Scientist: The target is a polymerase beta nucleotidyltransferase domain-containing protein from Nitrospiraceae, possibly just one domain of it. The site spans loops and parts of helices and strands. The binder is an antibody Fv, numbered sequentially along each chain.

Target sequence: MGIARMQTNQVVGQNVLSLVEQKVRELARTILASESYVKIFVFGSQATGRSVTRSDIDLGIDVGHPIAPEDLAAIREALDGLPILQRVDVVDFSSVDETFKAVALQKIKNVYERQAA

Starting antibody: VH: EVQLVESGGGLVQPGGSLRLSCAASGFTFSLNEMNWVRQAPGKGLEWVGEIGRKLGGGTTHYAESVKGRFTISRDDSKNSLYLQMNSLKTEDTAVYYCARLIPFPPPGESEDAIKSPWGQGTTVTVSS VL: DIVMTQTPLSLSVTPGQPASISCKSSQSLLDYLDDLNLNWVLQKPGQSPQRLIYEASNRDSGVPDRFSGSGSGTDFTLKISRVEAEDVGVYYCMQALEGYTFGQGTKLEIK

Backbone model:
């Protein structure tokens, strides 16, 4: 089976994002299982100053505190393993400055949310 | 007040190498993706590549025509952007611009920062 | 890579008359945040390029309201309602979804 044929279908946009969402839900239940607050979202290049192409997915993760480096690396590795052409760039929102947050949060698309009461 | 100044252009033989520099001022260089764009004599604009901000991973992307031959880098402490050009071909002859191509200024920057997105360019001539 | 195709490549307009430039991309420029990643850039004679329109329809500060952009997905249009002498130059559409790609350019001249 040619990878281009499957990825052409997945590049239609909705297939790519739904694969990312499914993996994100899995990672939230595994690597981030102990976190009572989890917010994961796609954010725009305005915050990054277009750090990469806009066809790549900029994924923000906020757990209310810095994510352990080994957990962040595991999350990045899992997302790099998806059968998609796009890269998923992961940003820990507890580790960025307030100016970055203010721009990024103006326009987001929520992917996953878990909140403590 | 925003300035982008390219330098390092010159005459070089096919197969040679050249390193271009771009000095930035008047905006927060470290918060911005930066680009190289070229224009061959009498031709249109061609994007060469980009480099993202360091906090976003500093990732580079290149036009297919230059992949494997050109390398973009940045030094935020010097507000400087670089283009290393190897294995130069005659079709690489162009004026090279550094540019800030993003649609919006980051928060705290003036609108004037996005109105001057291009330097005046530096000329590279690849000729036998 | 995304291919950008402009028509016409050359346009000669009587002052005060409208002008229209078409730009087509080989794939949709809509991103995952529902923004259209299409810009319009003008290079006046002897000058560095300058952006006129971002995200298909938003004018940059200082751009006259006689310039307007529209489009969706893969088909985009720049219109000048009344061409003036200062509008002479080469107009490029530029995709900003996967890196950047310029169209071939449209040279606008005054009759």
């Amino acid at each position: 089976m040619g990878i281009a044929r499957m990825q052409t279908n997945q590049v239609v946009g909705q297939n790519v994002l739904s694969l990312v969402e499914q993996k994100v839900r899995e990672l939230a239940r595994t690597i981030l299982a102990s976190e009572s607050y989890v917010k994961i979202f796609v954010f725009g290049s305005q915050a990054t100053g277009r750090s990469v192409t806009r066809s790549d997915i900029d994924l923000g993760i906020d757990v209310g505190h810095p994510i352990a480096p080994e957990d962040l690396a595991a999350i990045r590795e899992a997302l790099d393993g998806l059968p998609i052409l796009q890269r998923v760039d992961v940003v820990d929102f507890s580790s960025v400055d307030e100016t970055f947050k203010a721009v990024a949060l103006q326009k987001i698309k929520n992917v996953y949310e878990r909140q403590a009461a | 007040e925003v300035q982008l100044v390219e330098s390092g252009g010159g005459l070089v033989q096919p197969g040679g190498s050249l390193r271009l520099s771009c000095a930035a001022s008047g905006f927060t260089f470290s918060l911005n993706e930066m680009n190289w764009v070229r224009q061959a004599p009498g031709k249109g604009l061609e994007w060469v590549g980009e480099i993202g901000r360091k906090l976003g991973g500093g990732t580079t992307h290149y036009a297919e025509s230059v992949k494997g031959r050109f390398t973009i880098s940045r030094d935020d402490s010097k507000n400087s952007l670089y283009l290393q050009m190897n294995s130069l071909k005659t079709e690489d002859t162009a004026v090279y611009y550094c540019a800030r191509l993003i649609p919006f200024p980051p928060p705290g920057e003036s609108e004037d920062a996005i109105k001057s997105p291009w330097g005046q360019g530096t000329t590279v001539t690849v000729s036998s | 890579d995304i291919v950008m195709t402009q028509t016409p490549l050359s346009l000669s307009v009587t002052p005060g008359q409208p002008a229209s430039i078409s730009c087509k991309s080989s794939q949709s420029l809509l991103d995952y945040l529902d923004d259209l990643n299409l810009n319009w850039v003008l290079q006046k004679p002897g000058q560095s390029p300058q952006r006129l329109i971002y995200e298909a329809s938003n004018r940059d500060s200082g751009v006259p309201d006689r310039f307007s952009g529209s489009g969706s997905g893969t088909d985009f249009t720049l219109k000048i309602s009344r061409v003036e002498a200062e509008d002479v130059g080469v107009y490029y559409c530029m995709q900003a979804l996967e890196g950047y790609t310029f169209g071939q350019g449209t040279k606008l001249e005054i009759k």

Colleague: Every structure and binding effect we discuss is computed; none is measured.

Scientist: Each mutant is compared with the reference, the best design so far. Initially that is the start, which has no reliable pose to read contacts from. Does heavy-chain L31Y in CDR-H1, with light-chain D31K in CDR-L1, retain, exceed or fall short of its binding?

Colleague: It is predicted to fall short. Its placement is also uncertain, so no contact explains why.

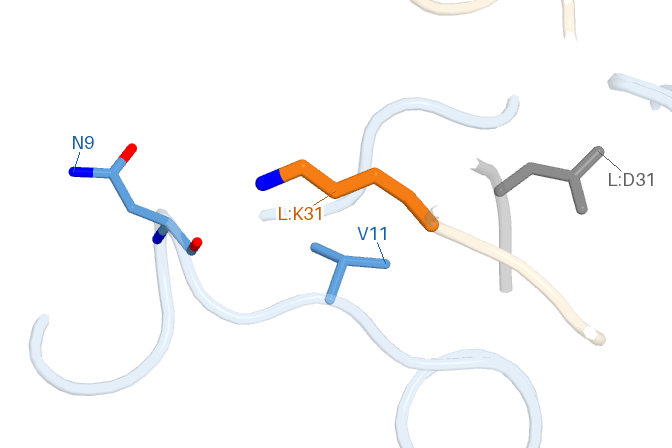
Light-chain D31K with target N9 and V11, showing the old side chain in gray, the new in orange and target residues in blue. Only one of the repeated predictions is pictured each time, with dashes for its possible hydrogen bonds; the discussion ignores those that don't recur across predictions.

Scientist: Would I regret ordering heavy-chain R53K in CDR-H2, with light-chain Y32R in CDR-L1 and L97V in CDR-L3?

Colleague: Probably; predicted binding gets worse. There is still no dependable pose, and no single change can be blamed.

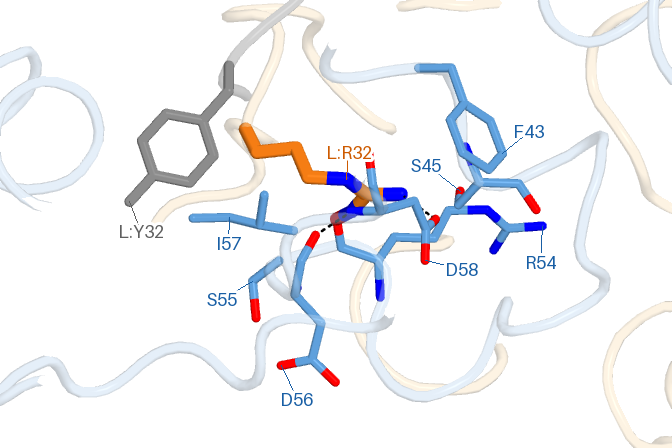
Light-chain Y32R with target F43, R54, D56 and I57.

Scientist: How should heavy-chain L31S, with light-chain D34Q in CDR-L1, be ranked?

Colleague: Below the reference in computed binding. These polar replacements leave the pose unresolved, and the cause with it.

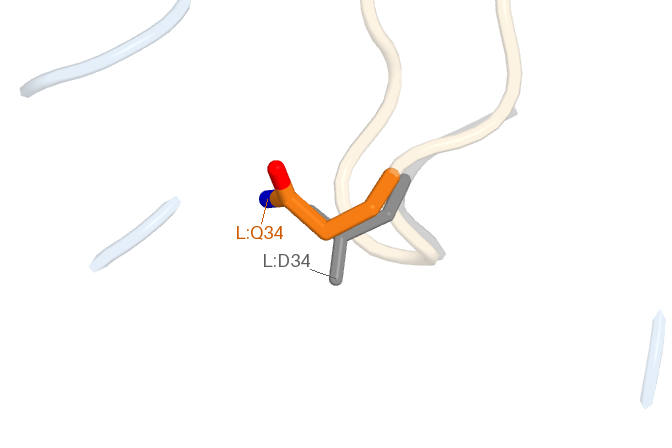
Light-chain D34Q, with no target residue near enough to draw.

Scientist: Does binding get worse or better with light-chain Y32N in CDR-L1 and E98Y in CDR-L3?

Colleague: Worse, the prediction says, again without interpretable contacts. The start remains the reference.

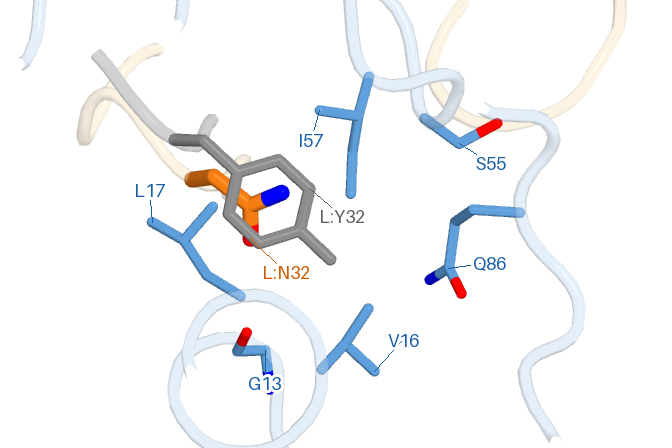
Light-chain Y32N with target V16, L17, I57 and Q86.

Scientist: Heavy-chain E33Q and R53G each remove a charge, from CDR-H1 and CDR-H2 respectively. Does this mutant match, exceed or trail the reference?

Colleague: It far exceeds it in predicted binding and becomes the reference. A credible pose appears, in which heavy-chain Q33 grazes target V52 and heavy-chain G53 forms a backbone-to-backbone hydrogen bond with target G49. Removing the long arginine may let the two loops meet, though the effects of the changes cannot be separated.

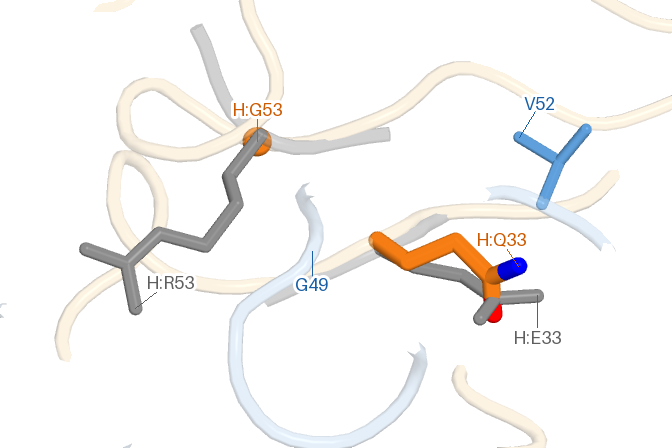
Heavy-chain R53G and E33Q with target G49 and V52.

Scientist: From there, take heavy-chain G53Y and P103E with light-chain L97T. The glycine bonds to target G49, and the proline, in CDR-H3, skims target R54. The leucine rests against target R54 and S55, sharing a backbone hydrogen bond with R54. Would I regret this order?

Colleague: Probably; modelled binding gets far worse, and the pose becomes unreliable. Tyrosine may not fit where the backbones meet, but the other changes could also contribute.

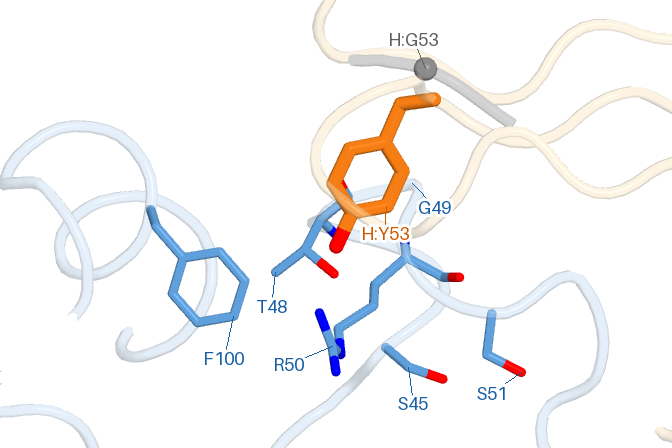
Heavy-chain G53Y, overlaid on the reference pose, with target T48, G49 and R50.

Scientist: Light-chain D35, in CDR-L1, forms salt bridges with target R54 and K107, while light-chain G99, in CDR-L3, just reaches target V52. Where does D35I with G99L rank?

Colleague: About level in the prediction, so the reference stays. The isoleucine lies against target K107 without the salt bridges. The leucine contacts target V52 and adds a backbone hydrogen bond to it, while heavy-chain F104 gains packing against target A47 and V103. These gains may offset the lost charge pairing.

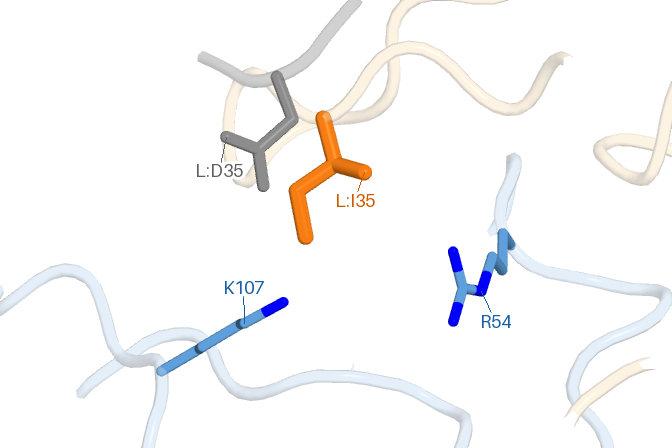
Light-chain D35I with target R54 and K107.

Scientist: Light-chain L33, in CDR-L1, sits against target V42, I108 and K109, and light-chain E55, in CDR-L2, pairs with target R54. Is binding worse or better with L33F and E55M?

Colleague: Most likely neither, by the computation, so they are not kept. In a shifted pose, the phenylalanine also reaches target F43, G44 and K107, while the methionine loses the salt bridge and only brushes K107. Light-chain D31 gains a salt bridge to target K107. Gains and losses plausibly cancel.

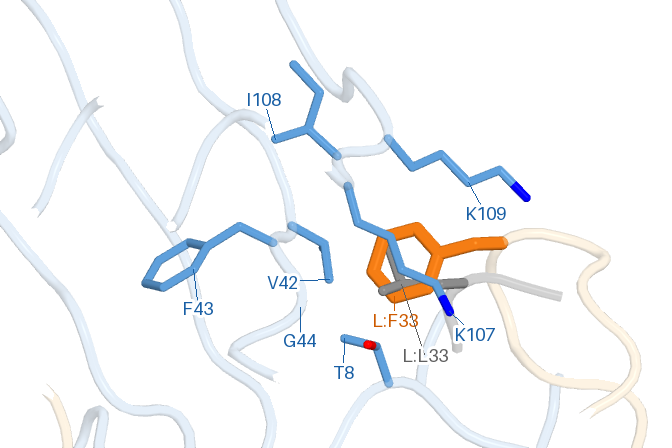
Light-chain L33F with target V42, F43, I108 and K109.

Scientist: Consider heavy-chain G52K in CDR-H2 with light-chain D31E and D34G. The original glycine lightly touches target G49, and the aspartates form salt bridges with target R54 and K109 respectively. Is binding retained, raised or lowered?

Colleague: It is predicted to fall far short, with no trustworthy pose. Lysine might crowd the target loop, and lengthening one aspartate while removing the other might disrupt their salt bridges.

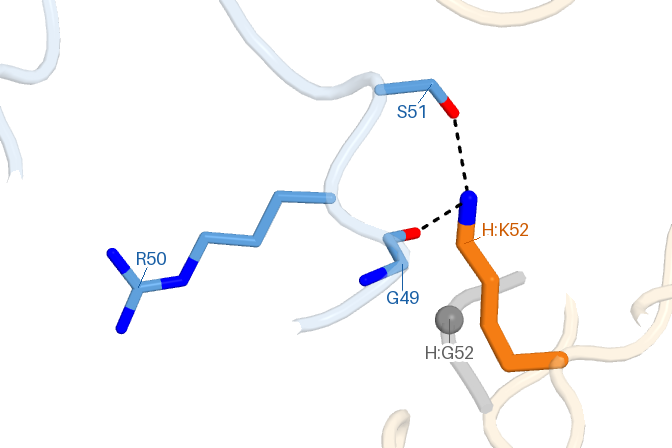
Heavy-chain G52K with target G49, R50 and S51.

Scientist: Next come heavy-chain L55F and P105K with light-chain N37F. The CDR-H2 leucine contacts target T48, F100 and V103. The CDR-H3 proline's backbone hydrogen-bonds to target Q106, and the CDR-L1 asparagine to target R54. Is that an order I'd regret?

Colleague: Probably; binding is expected to worsen. The pose shifts, with heavy-chain F55 against target T48, D97 and F100. The new lysine finds no lasting contact, and light-chain F37 touches target R54 without a hydrogen bond. Those lost bonds may outweigh the gains, which include a salt bridge from heavy-chain K54 to target D97.

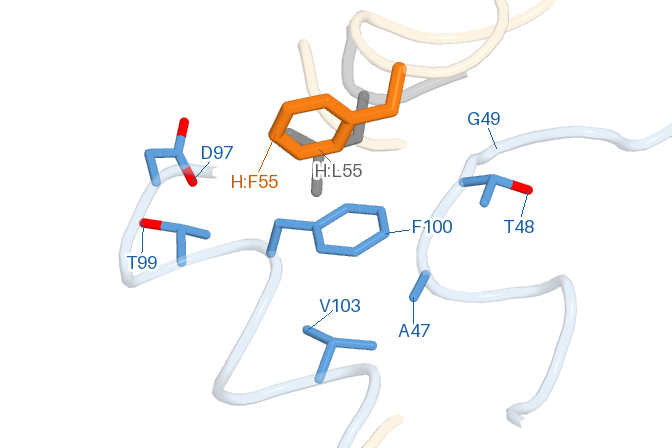
Heavy-chain L55F with target T48, D97, F100 and V103.

Scientist: Light-chain D31 pairs with target R54. Its neighbour Y32 nestles against target V16, L17 and I57 and hydrogen-bonds to target Q86. How does D31Y with Y32I rank?

Colleague: Far below the reference in predicted binding, and its placement is uncertain. The likely cost is losing a salt bridge and a hydrogen-bonding ring together.

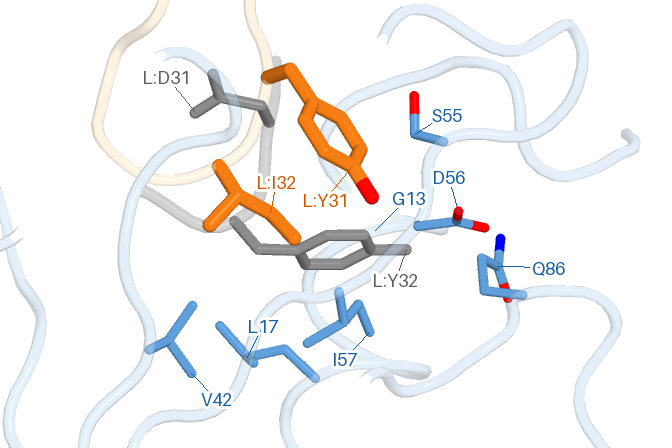
Light-chain D31Y and Y32I with target L17, I57 and Q86.

Scientist: Light-chain D31W and L97T both replace residues that hold target R54, one by charge, the other by packing and a backbone bond. Worse or better?

Colleague: Far worse, as modelled, with no convincing pose. Tryptophan cannot supply the negative charge, and threonine offers less nonpolar surface than leucine. Either might loosen the hold on that arginine.

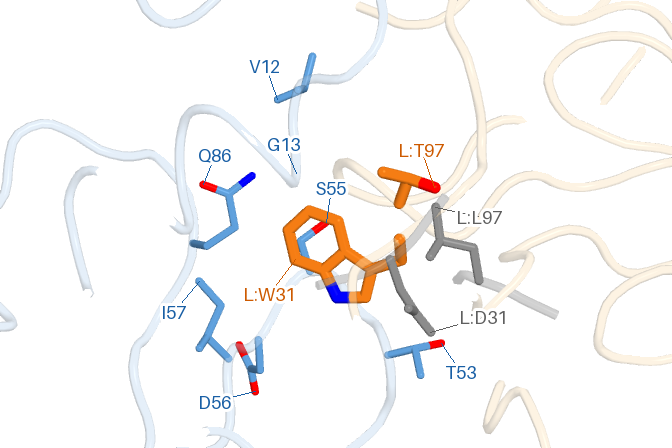
Light-chain D31W and L97T with target T53, S55 and D56.

Scientist: Light-chain Y32R replaces the ring beside target V16, L17, I57 and Q86, and light-chain Y100T replaces a CDR-L3 residue that grazes target Q46. Does the pair retain, exceed or fall short of the reference's binding?

Colleague: It falls short in the prediction. Of the tyrosine's partners, the arginine keeps only target I57, and the threonine makes no consistent contact. This largely nonpolar patch probably suits a ring with a polar tip better than a flexible, charged side chain.

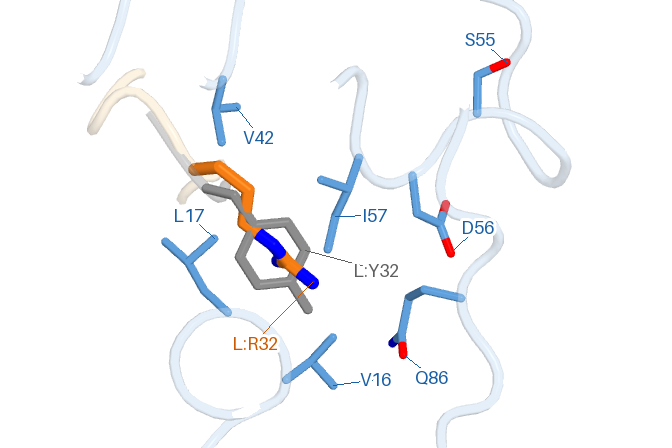
Light-chain Y32R with target V16, L17, I57 and Q86.

Scientist: Heavy-chain F104 and G108, in CDR-H3, have no stable target contact in the reference. Would I regret ordering F104I with G108N?

Colleague: No, predicted binding improves, and this becomes the reference. The isoleucine fits against target Q46 and V103, while the asparagine has no regular target partner. Heavy-chain L31 trades target T99 for V103, and heavy-chain P107 loses its packing against target V103 and Q106. A smaller, branched side chain may fit these helical residues better, though an indirect effect of the asparagine remains possible.

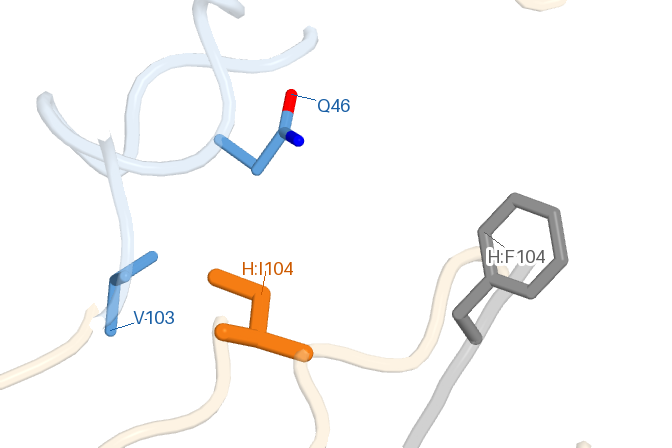
Heavy-chain F104I with target Q46 and V103.

Scientist: Light-chain N37 and E98 touch and hydrogen-bond to target R54 and S55 respectively. Where should N37Y with E98Q be ranked?

Colleague: Below the reference, as computed. The tyrosine leans on target Q46 and R54 but loses the hydrogen bond. The glutamine keeps its bond to target S55 but loses the packing, and heavy-chain I104 leaves target Q46. As with phenylalanine earlier, a ring at light-chain 37 seems a poor substitute for a small polar group.

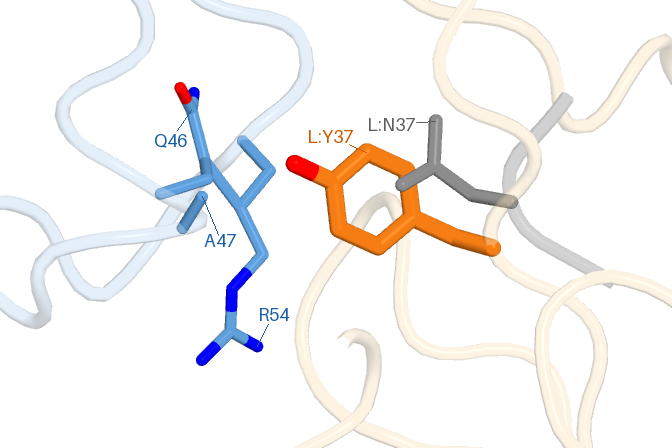
Light-chain N37Y with target Q46, A47 and R54.

Scientist: Heavy-chain L55 now contacts target A47, T99, F100 and V103. In CDR-H3, heavy-chain P106 skims target Q106, and heavy-chain I114 makes no sustained target contact. Is binding worse or better with L55Y, P106I and I114Y?

Colleague: Better, by the prediction, so all three join the reference. Heavy-chain Y55 lies against target D97 and F100, hydrogen-bonding to D97 and the backbone of F100. Heavy-chain K54 gains a salt bridge to target D97. Heavy-chain I106 only brushes target V103, and heavy-chain Y114 has no firm target contact. The hydroxyl at 55, which phenylalanine lacks, is a plausible explanation, but no mutant isolates it.

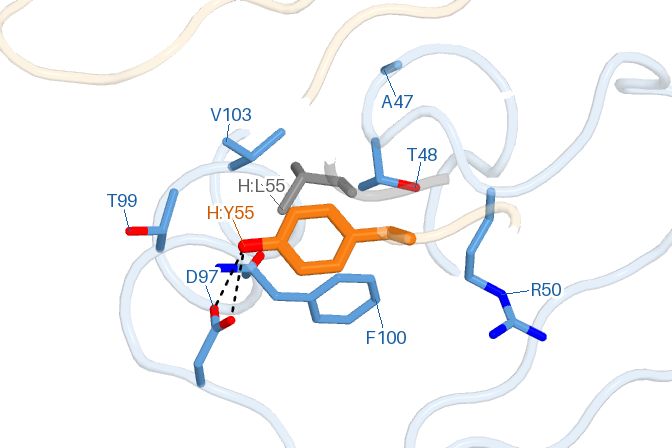
Heavy-chain L55Y with target D97, T99, F100 and V103.

Scientist: Heavy-chain Y55R replaces that partner of target D97 and F100, while light-chain L97I and E98T alter the residues resting on target R54 and S55. Does the combination match, exceed or trail the reference?

Colleague: It trails in predicted binding. The arginine contacts target T48 and F100 and forms a salt bridge with target D97, but heavy-chain K54 loses its own. The isoleucine keeps only the backbone bond to target R54, and the threonine merely grazes target T53 and R54. Exchanging one salt bridge for another probably cannot repay the lost packing and side-chain hydrogen bonds.

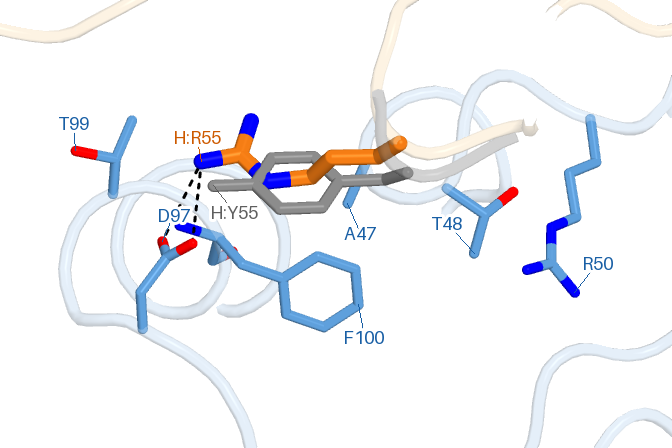
Heavy-chain Y55R with target T48, D97 and F100.

Scientist: Which design ranks best overall?

Colleague: The one carrying heavy-chain E33Q, R53G, L55Y, F104I, P106I, G108N and I114Y, with the light chain unchanged. Its predicted binding is far better than the start's, and its interface is modelled with moderate confidence.

Its sequence: VH: EVQLVESGGGLVQPGGSLRLSCAASGFTFSLNQMNWVRQAPGKGLEWVGEIGGKYGGGTTHYAESVKGRFTISRDDSKNSLYLQMNSLKTEDTAVYYCARLIPIPIPNESEDAYKSPWGQGTTVTVSS VL: DIVMTQTPLSLSVTPGQPASISCKSSQSLLDYLDDLNLNWVLQKPGQSPQRLIYEASNRDSGVPDRFSGSGSGTDFTLKISRVEAEDVGVYYCMQALEGYTFGQGTKLEIK

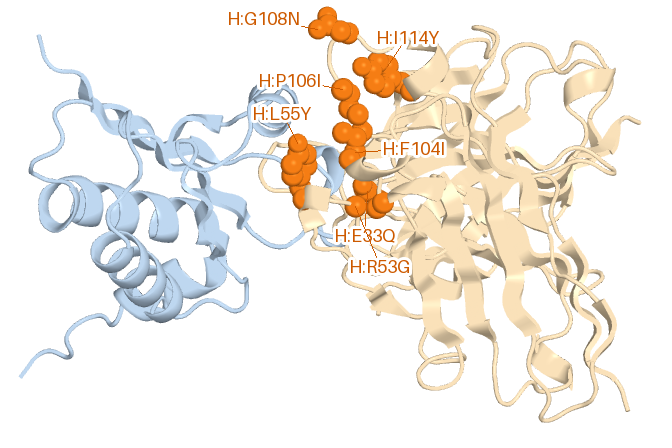
The final complex, with the target pale blue, the binder pale orange and side chains that differ from the start as orange spheres.

Scientist: What does this target want from a binder?

Colleague: The changes come in groups, so individual preferences are inferences. On the heavy chain, the predictions favor glycines at 52 and 53 and a neutral Q33 near target G49. They also favor lysine at 54 for target D97, tyrosine at 55 for target D97 and F100, a branched nonpolar residue at 104 against target V103, and proline at 105 beside target Q106.

On the light chain, they favor surrounding target R54 and S55 with the antibody's acidic D31, small polar N37, nonpolar L97 and hydrogen-bonding E98. Tyrosine at 32 suits target I57 and Q86, and aspartate at 34 complements target K109. Light-chain 33, 35, 55 and 99 appear more tolerant, at least in the pairs tried.

The predictions argue against bulk at heavy-chain 52 or 53, rings at light-chain 37, and replacing light-chain D31, Y32 or L97.